The starting design is a 112-residue nanobody set against a stress-response A/B barrel domain-containing protein from Sporothrix. Its CDR2 and neighbouring framework rest on a helical surface of the target, while CDR1 and CDR3 meet a strand. All structures and effects described here are computed, and none comes from a binding measurement.

Target sequence: MTITHVVLLQFKDSADAEGLKAGLEQFLNLTQTCVHPTTQKPYVLSMQGGKDTSIEHFQNGHTHAFVAEFATVEDLEYYVKEDPVHQAFLRDTFPLVEKITTMNFESGKL

Starting nanobody: EVQLVESGGGLVQAGGSLRLSCVASGITLENRFLAWYRQPPGNERDWVATIGDAMIIDADSVKGRFTVSRDNAKNTLYLQMNSLEPEDTATYYCWDMNDGIWGQGTLVTVSS

Modelled complex:
Amino acid sequence: MTITHVVLLQFKDSADAEGLKAGLEQFLNLTQTCVHPTTQKPYVLSMQGGKDTSIEHFQNGHTHAFVAEFATVEDLEYYVKEDPVHQAFLRDTFPLVEKITTMNFESGKL
Amino acid sequence: EVQLVESGGGLVQAGGSLRLSCVASGITLENRFLAWYRQPPGNERDWVATIGDAMIIDADSVKGRFTVSRDNAKNTLYLQMNSLEPEDTATYYCWDMNDGIWGQGTLVTVSS
Repeated sequence: MTITHVVLLQFKDSADAEGLKAGLEQFLNLTQTCVHPTTQKPYVLSMQGGKDTSIEHFQNGHTHAFVAEFATVEDLEYYVKEDPVHQAFLRDTFPLVEKITTMNFESGKL
Repeated sequence: EVQLVESGGGLVQAGGSLRLSCVASGITLENRFLAWYRQPPGNERDWVATIGDAMIIDADSVKGRFTVSRDNAKNTLYLQMNSLEPEDTATYYCWDMNDGIWGQGTLVTVSS
């Protein structure tokens, strides 16, 4: 059973559009660049995401959403706590972020 | 009413240390993304660090010198600042990234 990791982001109005786009393309590419320290193999099973296209305006100011999948909670914990590629991405991204909401779940566990 | 209140700022010699506190009321800090920002005199607010429940990320300019931590029992966010430099002089703010709530700030002055 995989772990799904959901991230909703609001980026600052002052964020540079070209730089933000390039950084978010790197976010999508974490499936290739994040590797497990033991196996040296990719461990982020998937990453989907993009700019909000909502027409109902219930997004509560969030401008982008991303959804990733991990095989285990241990892989998610490594991703969040230790992965140097993910940490470098966050260091470049958090200065541009106005608001963030995250959620994790296993499909079907209610 | 939700409030974030920073304290612990003051005047310190270069090379010294300070510990800043940010106490929350009206919200529980557990399970939130929290950040420290600083505003040097005459400049915009700069990101210092972000802490979530499972992660801490800091800016390169403070890496190795500043440590962010959280005490959920006291509903308090901390910034331990070591090896302070005059360039660290700023008003320091805590910020709740989930709801976009800022504290009032605490001034840190580092003299040479």

Numbering runs sequentially along each chain, without an antibody numbering scheme. Binder Trp47, Thr50, Met55, Ile57 and Met97 surround target Phe94, and binder Asp60 forms a salt bridge with target Arg91. Along the strand, binder Phe33 lies against target Ile100 and Thr102. Each step mutates the best binder so far, called the parent sequence.

Variant F33Y+M97Q has lower predicted target affinity than the parent sequence. In the parent, Phe33 covers the strand, and Met97 of CDR3 contacts target Phe94, Val97 and Ile100, pairing backbones with the last. Both replacements add polarity to a largely nonpolar patch, but the variant has no reliable pose to show which matters.

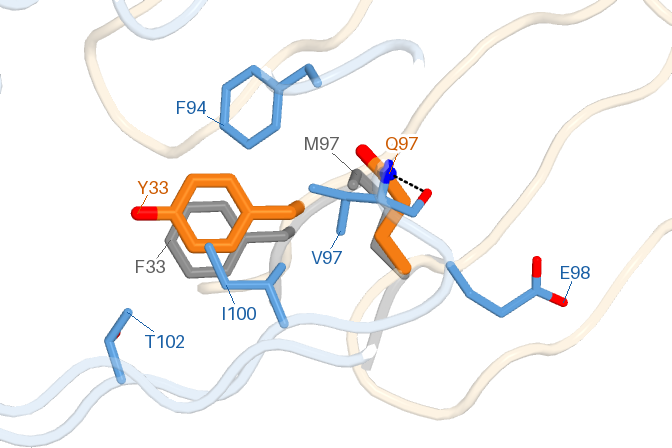
F33Y+M97Q near target Phe94, Val97, Ile100 and Thr102, with old side chains gray, new ones orange and target residues blue. Here and below, any dashes link polar atoms that lie close in one sampled model; some don't hold up in repeat predictions, and the text doesn't count them.

It is through I57R that the binder is next modified, and its predicted affinity falls sharply. Ile57 of CDR2 nestles among target Gln87, Leu90, Arg91 and Phe94. The variant cannot be placed with confidence, but a long, positive side chain beside target Arg91 plausibly brings both crowding and repulsion.

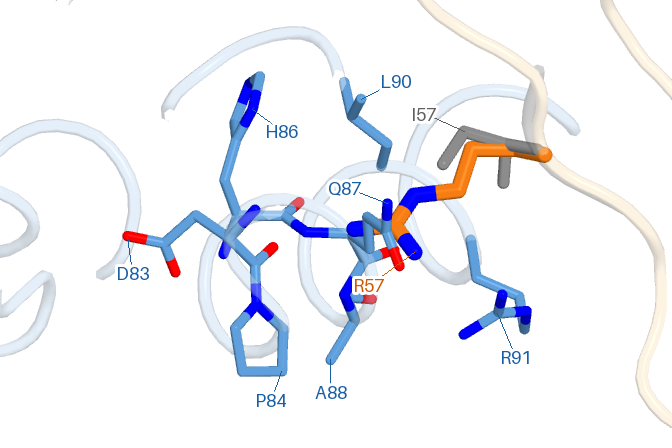
I57R laid onto the parent's pose, near target Gln87, Leu90 and Arg91.

The F33N+N98L variant is built from the same parent and is predicted to be a far weaker binder. It removes the CDR1 ring and the CDR3 amide that hydrogen-bonds to the backbone of target Ile100. Its pose is uncertain, and either loss could contribute.

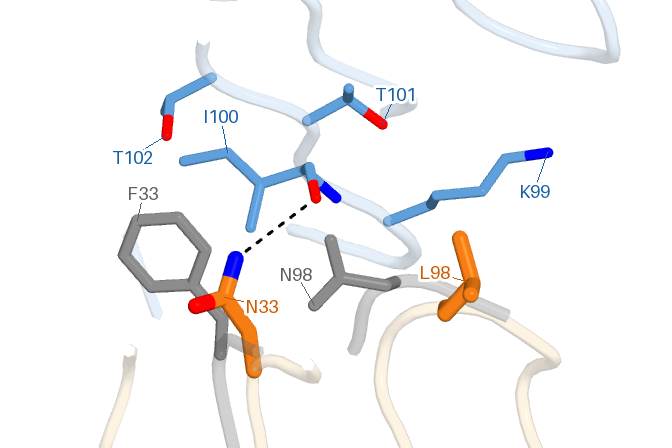
F33N+N98L beside target Lys99, Ile100, Thr101 and Thr102.

Variant T50Q shows much lower predicted affinity. Thr50 of CDR2 lies against target Phe94, and the longer glutamine may not fit there, although no dependable pose is available to confirm this.

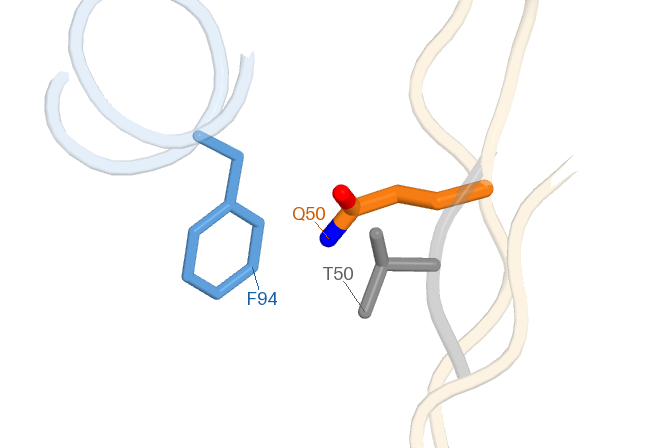
T50Q beside target Phe94.

With W95R+N98S, predicted affinity rises. Trp95 of CDR3 rests on target Val97 and Glu98, whereas arginine keeps the Glu98 contact and adds a salt bridge and a hydrogen bond to its backbone. Binder Ser98 only grazes the strand, giving up the bond to target Ile100. Elsewhere, binder Met55 reaches target Leu90, binder Met97 trades target Phe94 for Glu98, and binder Tyr37 releases target Lys12. Charge pairing is a likely benefit, though the mutations are not separated here. Both enter the parent sequence.

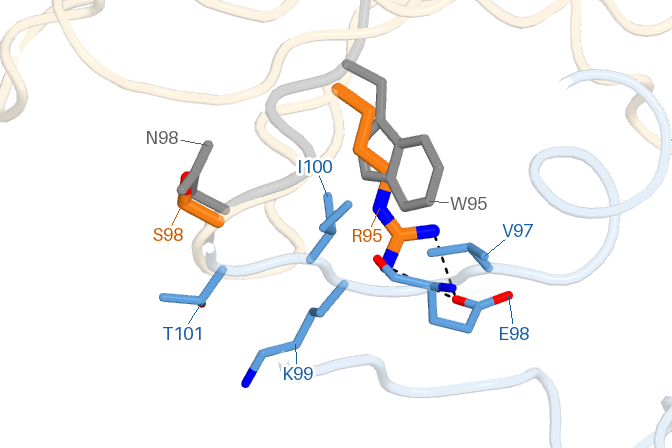
W95R+N98S along target Val97 to Thr101.

The A54W+I57L variant, made from this new parent, is the weaker binder in the prediction. Tryptophan at CDR2 position 54 contacts target Lys81, just as alanine does. Leucine loses isoleucine's contact with target Gln87, and binder Met55 leaves target Leu90, suggesting that the added bulk and altered branching loosen the fit.

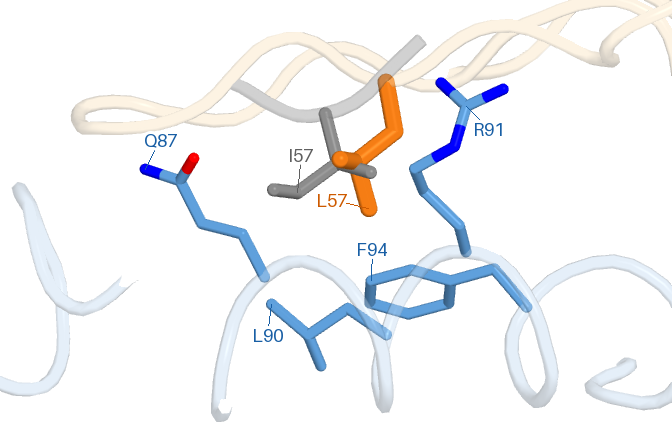
I57L among target Gln87, Leu90, Arg91 and Phe94.

Variant F33N, now tested alone, has far lower predicted affinity. The small, polar asparagine makes no lasting contact where phenylalanine covers target Ile100 and Thr102. The salt bridges to target Arg91 and Glu98 also disappear, as does binder Met97's contact with target Val97. The ring therefore seems to steady the whole interface.

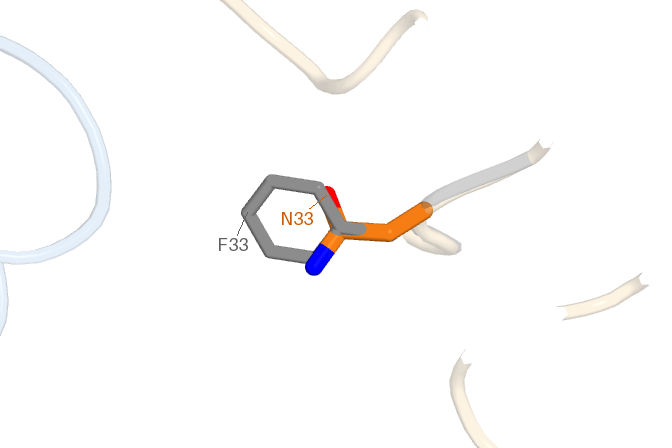
F33N with the parent laid onto the new pose, and no target residue near enough to draw.

When the binder is modified through I57N+D99W, its predicted affinity drops steeply. Asn57 keeps most of isoleucine's packing and adds hydrogen bonds to target Gln87 and the Arg91 backbone, but binder Trp47 and Asp58 lose their hold on Arg91. In CDR3, Asp99 only brushes target Lys99, and tryptophan finds no stable partner. New hydrogen bonds need not be a gain, since polar groups must shed water to form them.

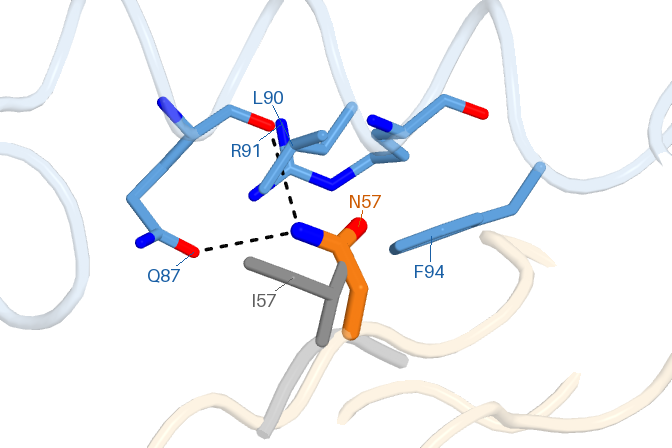
I57N among target Gln87, Leu90, Arg91 and Phe94.

The F33M+D58Y variant is expected to bind more weakly than its parent. Methionine retains target Ile100 but not Thr102. In CDR2, Tyr58 scarcely meets target Arg91, where Asp58 makes a backbone hydrogen bond, and binder Met55 slips off target Leu90. Either mutation could be responsible.

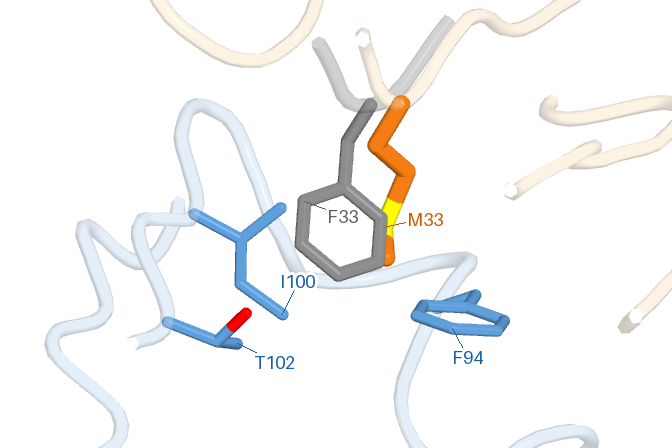
F33M near target Phe94, Ile100 and Thr102.

Variant T50R+D99N is much lower in predicted affinity and has no trustworthy pose. Binder Asp99 is peripheral, so the likelier cause is the large, charged arginine replacing threonine against target Phe94.

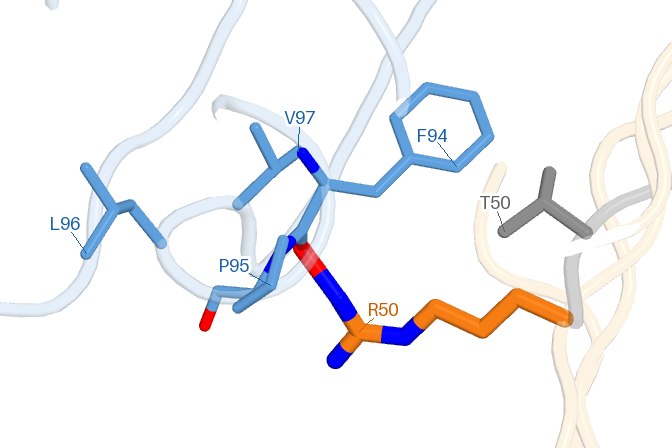
T50R near target Phe94, Pro95, Leu96 and Val97.

Through R95F alone, predicted affinity falls. Phenylalanine still touches target Glu98 but can form neither arginine's salt bridge nor its hydrogen bond, and binder Met97 shifts from target Glu98 back to Phe94. This single mutation supports the value of a positive partner for the glutamate.

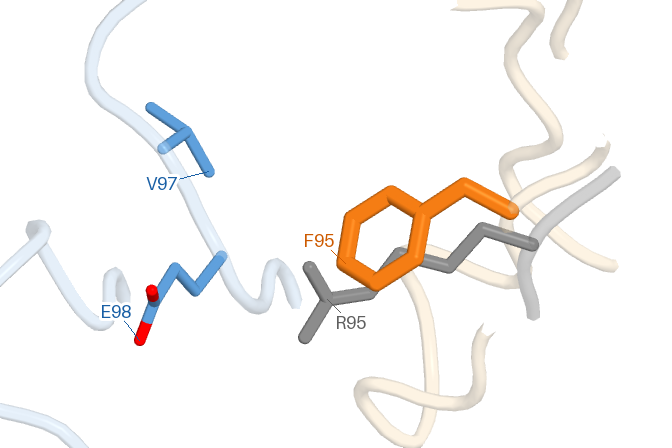
R95F beside target Val97 and Glu98.

The R95M+S98T variant is also modelled as the weaker binder. Methionine offers length without charge, keeping only the packing on target Glu98, while threonine, like serine, just skims the strand. Binder Met55 and Met97 lose target Leu90 and Glu98, respectively.

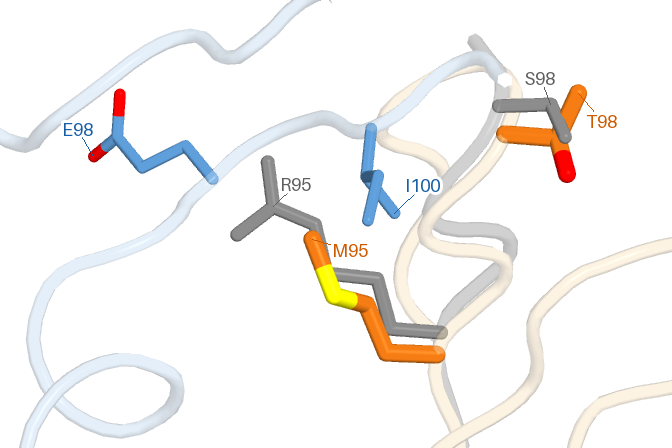
R95M+S98T near target Glu98 and Ile100.

Variant T50I+R95K has lower predicted affinity than the parent sequence. Isoleucine contacts target Phe94, as threonine does. Lysine preserves both polar links to target Glu98 but not arginine's packing, and binder Ile57 and Met97 lose target Gln87 and Glu98, respectively. Charge alone may be insufficient at position 95, or the larger residue at 50 may be the cost.

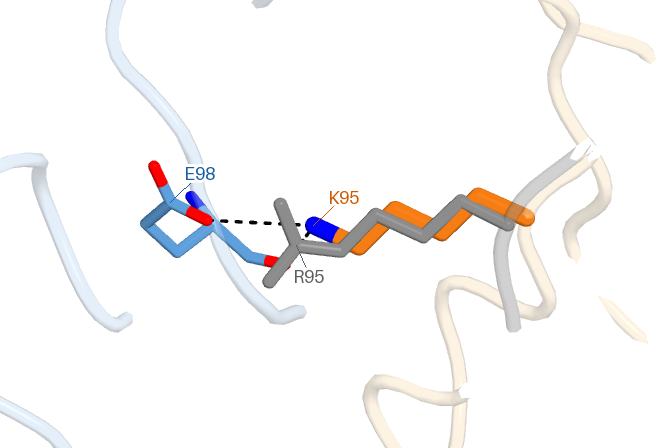
R95K beside target Glu98.

It is through F33W+D58T that the parent is next changed, and predicted affinity rises. Tryptophan keeps the packing on target Ile100 and Thr102 and adds a hydrogen bond to Thr102, which phenylalanine cannot make. Thr58 preserves the backbone bond to target Arg91. The contacts point toward tryptophan, but neither mutation is tested alone, and both are carried forward.

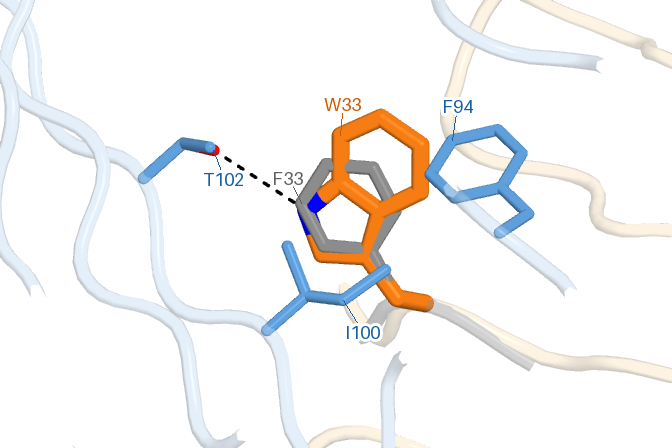
F33W near target Phe94, Ile100 and Thr102.

The T50F+M97R variant, built on that parent, is predicted to be far weaker. Phe50 extends from target Phe94 to Pro95. Arg97 keeps the backbone pairing with target Ile100 and bonds to the backbones of Phe94 and Val97, but loses methionine's packing on Glu98 and Ile100. Binder Trp33 moves from target Thr102 to Phe94, and binder Trp47 leaves target Arg91. The larger side chains appear to displace their neighbours.

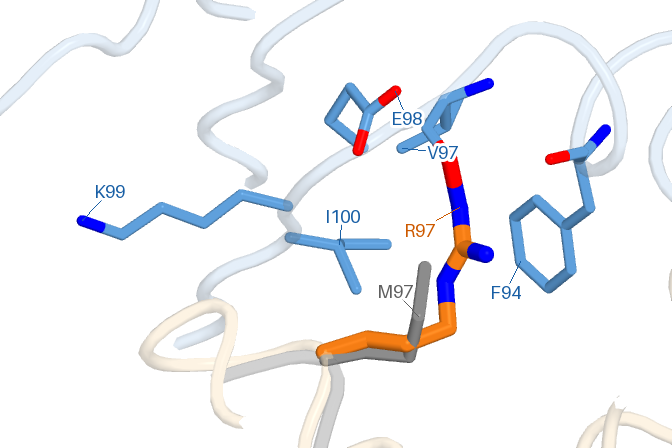
T50F+M97R at binder position 97, with M97R drawn among target Phe94, Val97, Glu98 and Ile100.

Variant S98N has higher predicted affinity and becomes the parent sequence. The restored asparagine only grazes target Lys99, Ile100 and Thr101, without regaining its original hydrogen bond, so its own contacts do not explain the gain. Binder Tyr37 does acquire a bond to the backbone of target Val97. The result also suggests that W95R drove the earlier joint improvement.

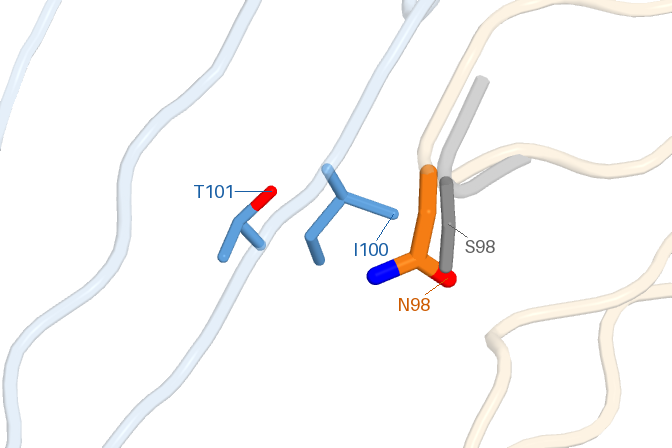
S98N beside target Ile100 and Thr101.

The best design overall is thus F33W+D58T+W95R, with position 98 back at asparagine. Its interface is modelled with confidence, and its predicted affinity is far above that of the start.

Final nanobody: EVQLVESGGGLVQAGGSLRLSCVASGITLENRWLAWYRQPPGNERDWVATIGDAMIITADSVKGRFTVSRDNAKNTLYLQMNSLEPEDTATYYCRDMNDGIWGQGTLVTVSS

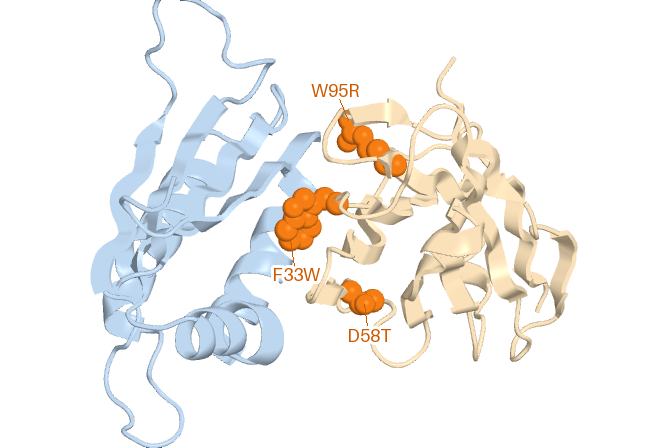
The final complex, with the target pale blue, the binder pale orange and side chains that differ from the start as orange spheres.

Against this target, the predictions favor a close-fitting, largely nonpolar surface around its Phe94, supplied by binder Trp47, a small Thr50, Met55 and a branched Ile57. On the strand, they favor a large aromatic at binder position 33, with tryptophan able both to cover target Ile100 and to hydrogen-bond to Thr102. Methionine at binder position 97 packs on target Val97 and pairs backbones with Ile100, and asparagine is preferred to serine at position 98. Complementary charges complete the site, with binder Arg95 facing target Glu98 and binder Asp60 facing target Arg91, beside the backbone bond from binder Thr58.

The predictions disfavor larger residues at binder position 50, polar or charged ones at 57, loss of the ring at 33 and neutral residues at 95. Variants with glutamine or arginine at 97 also fare worse, though both carry a second mutation. Added hydrogen bonds appear to help only when the surrounding packing survives.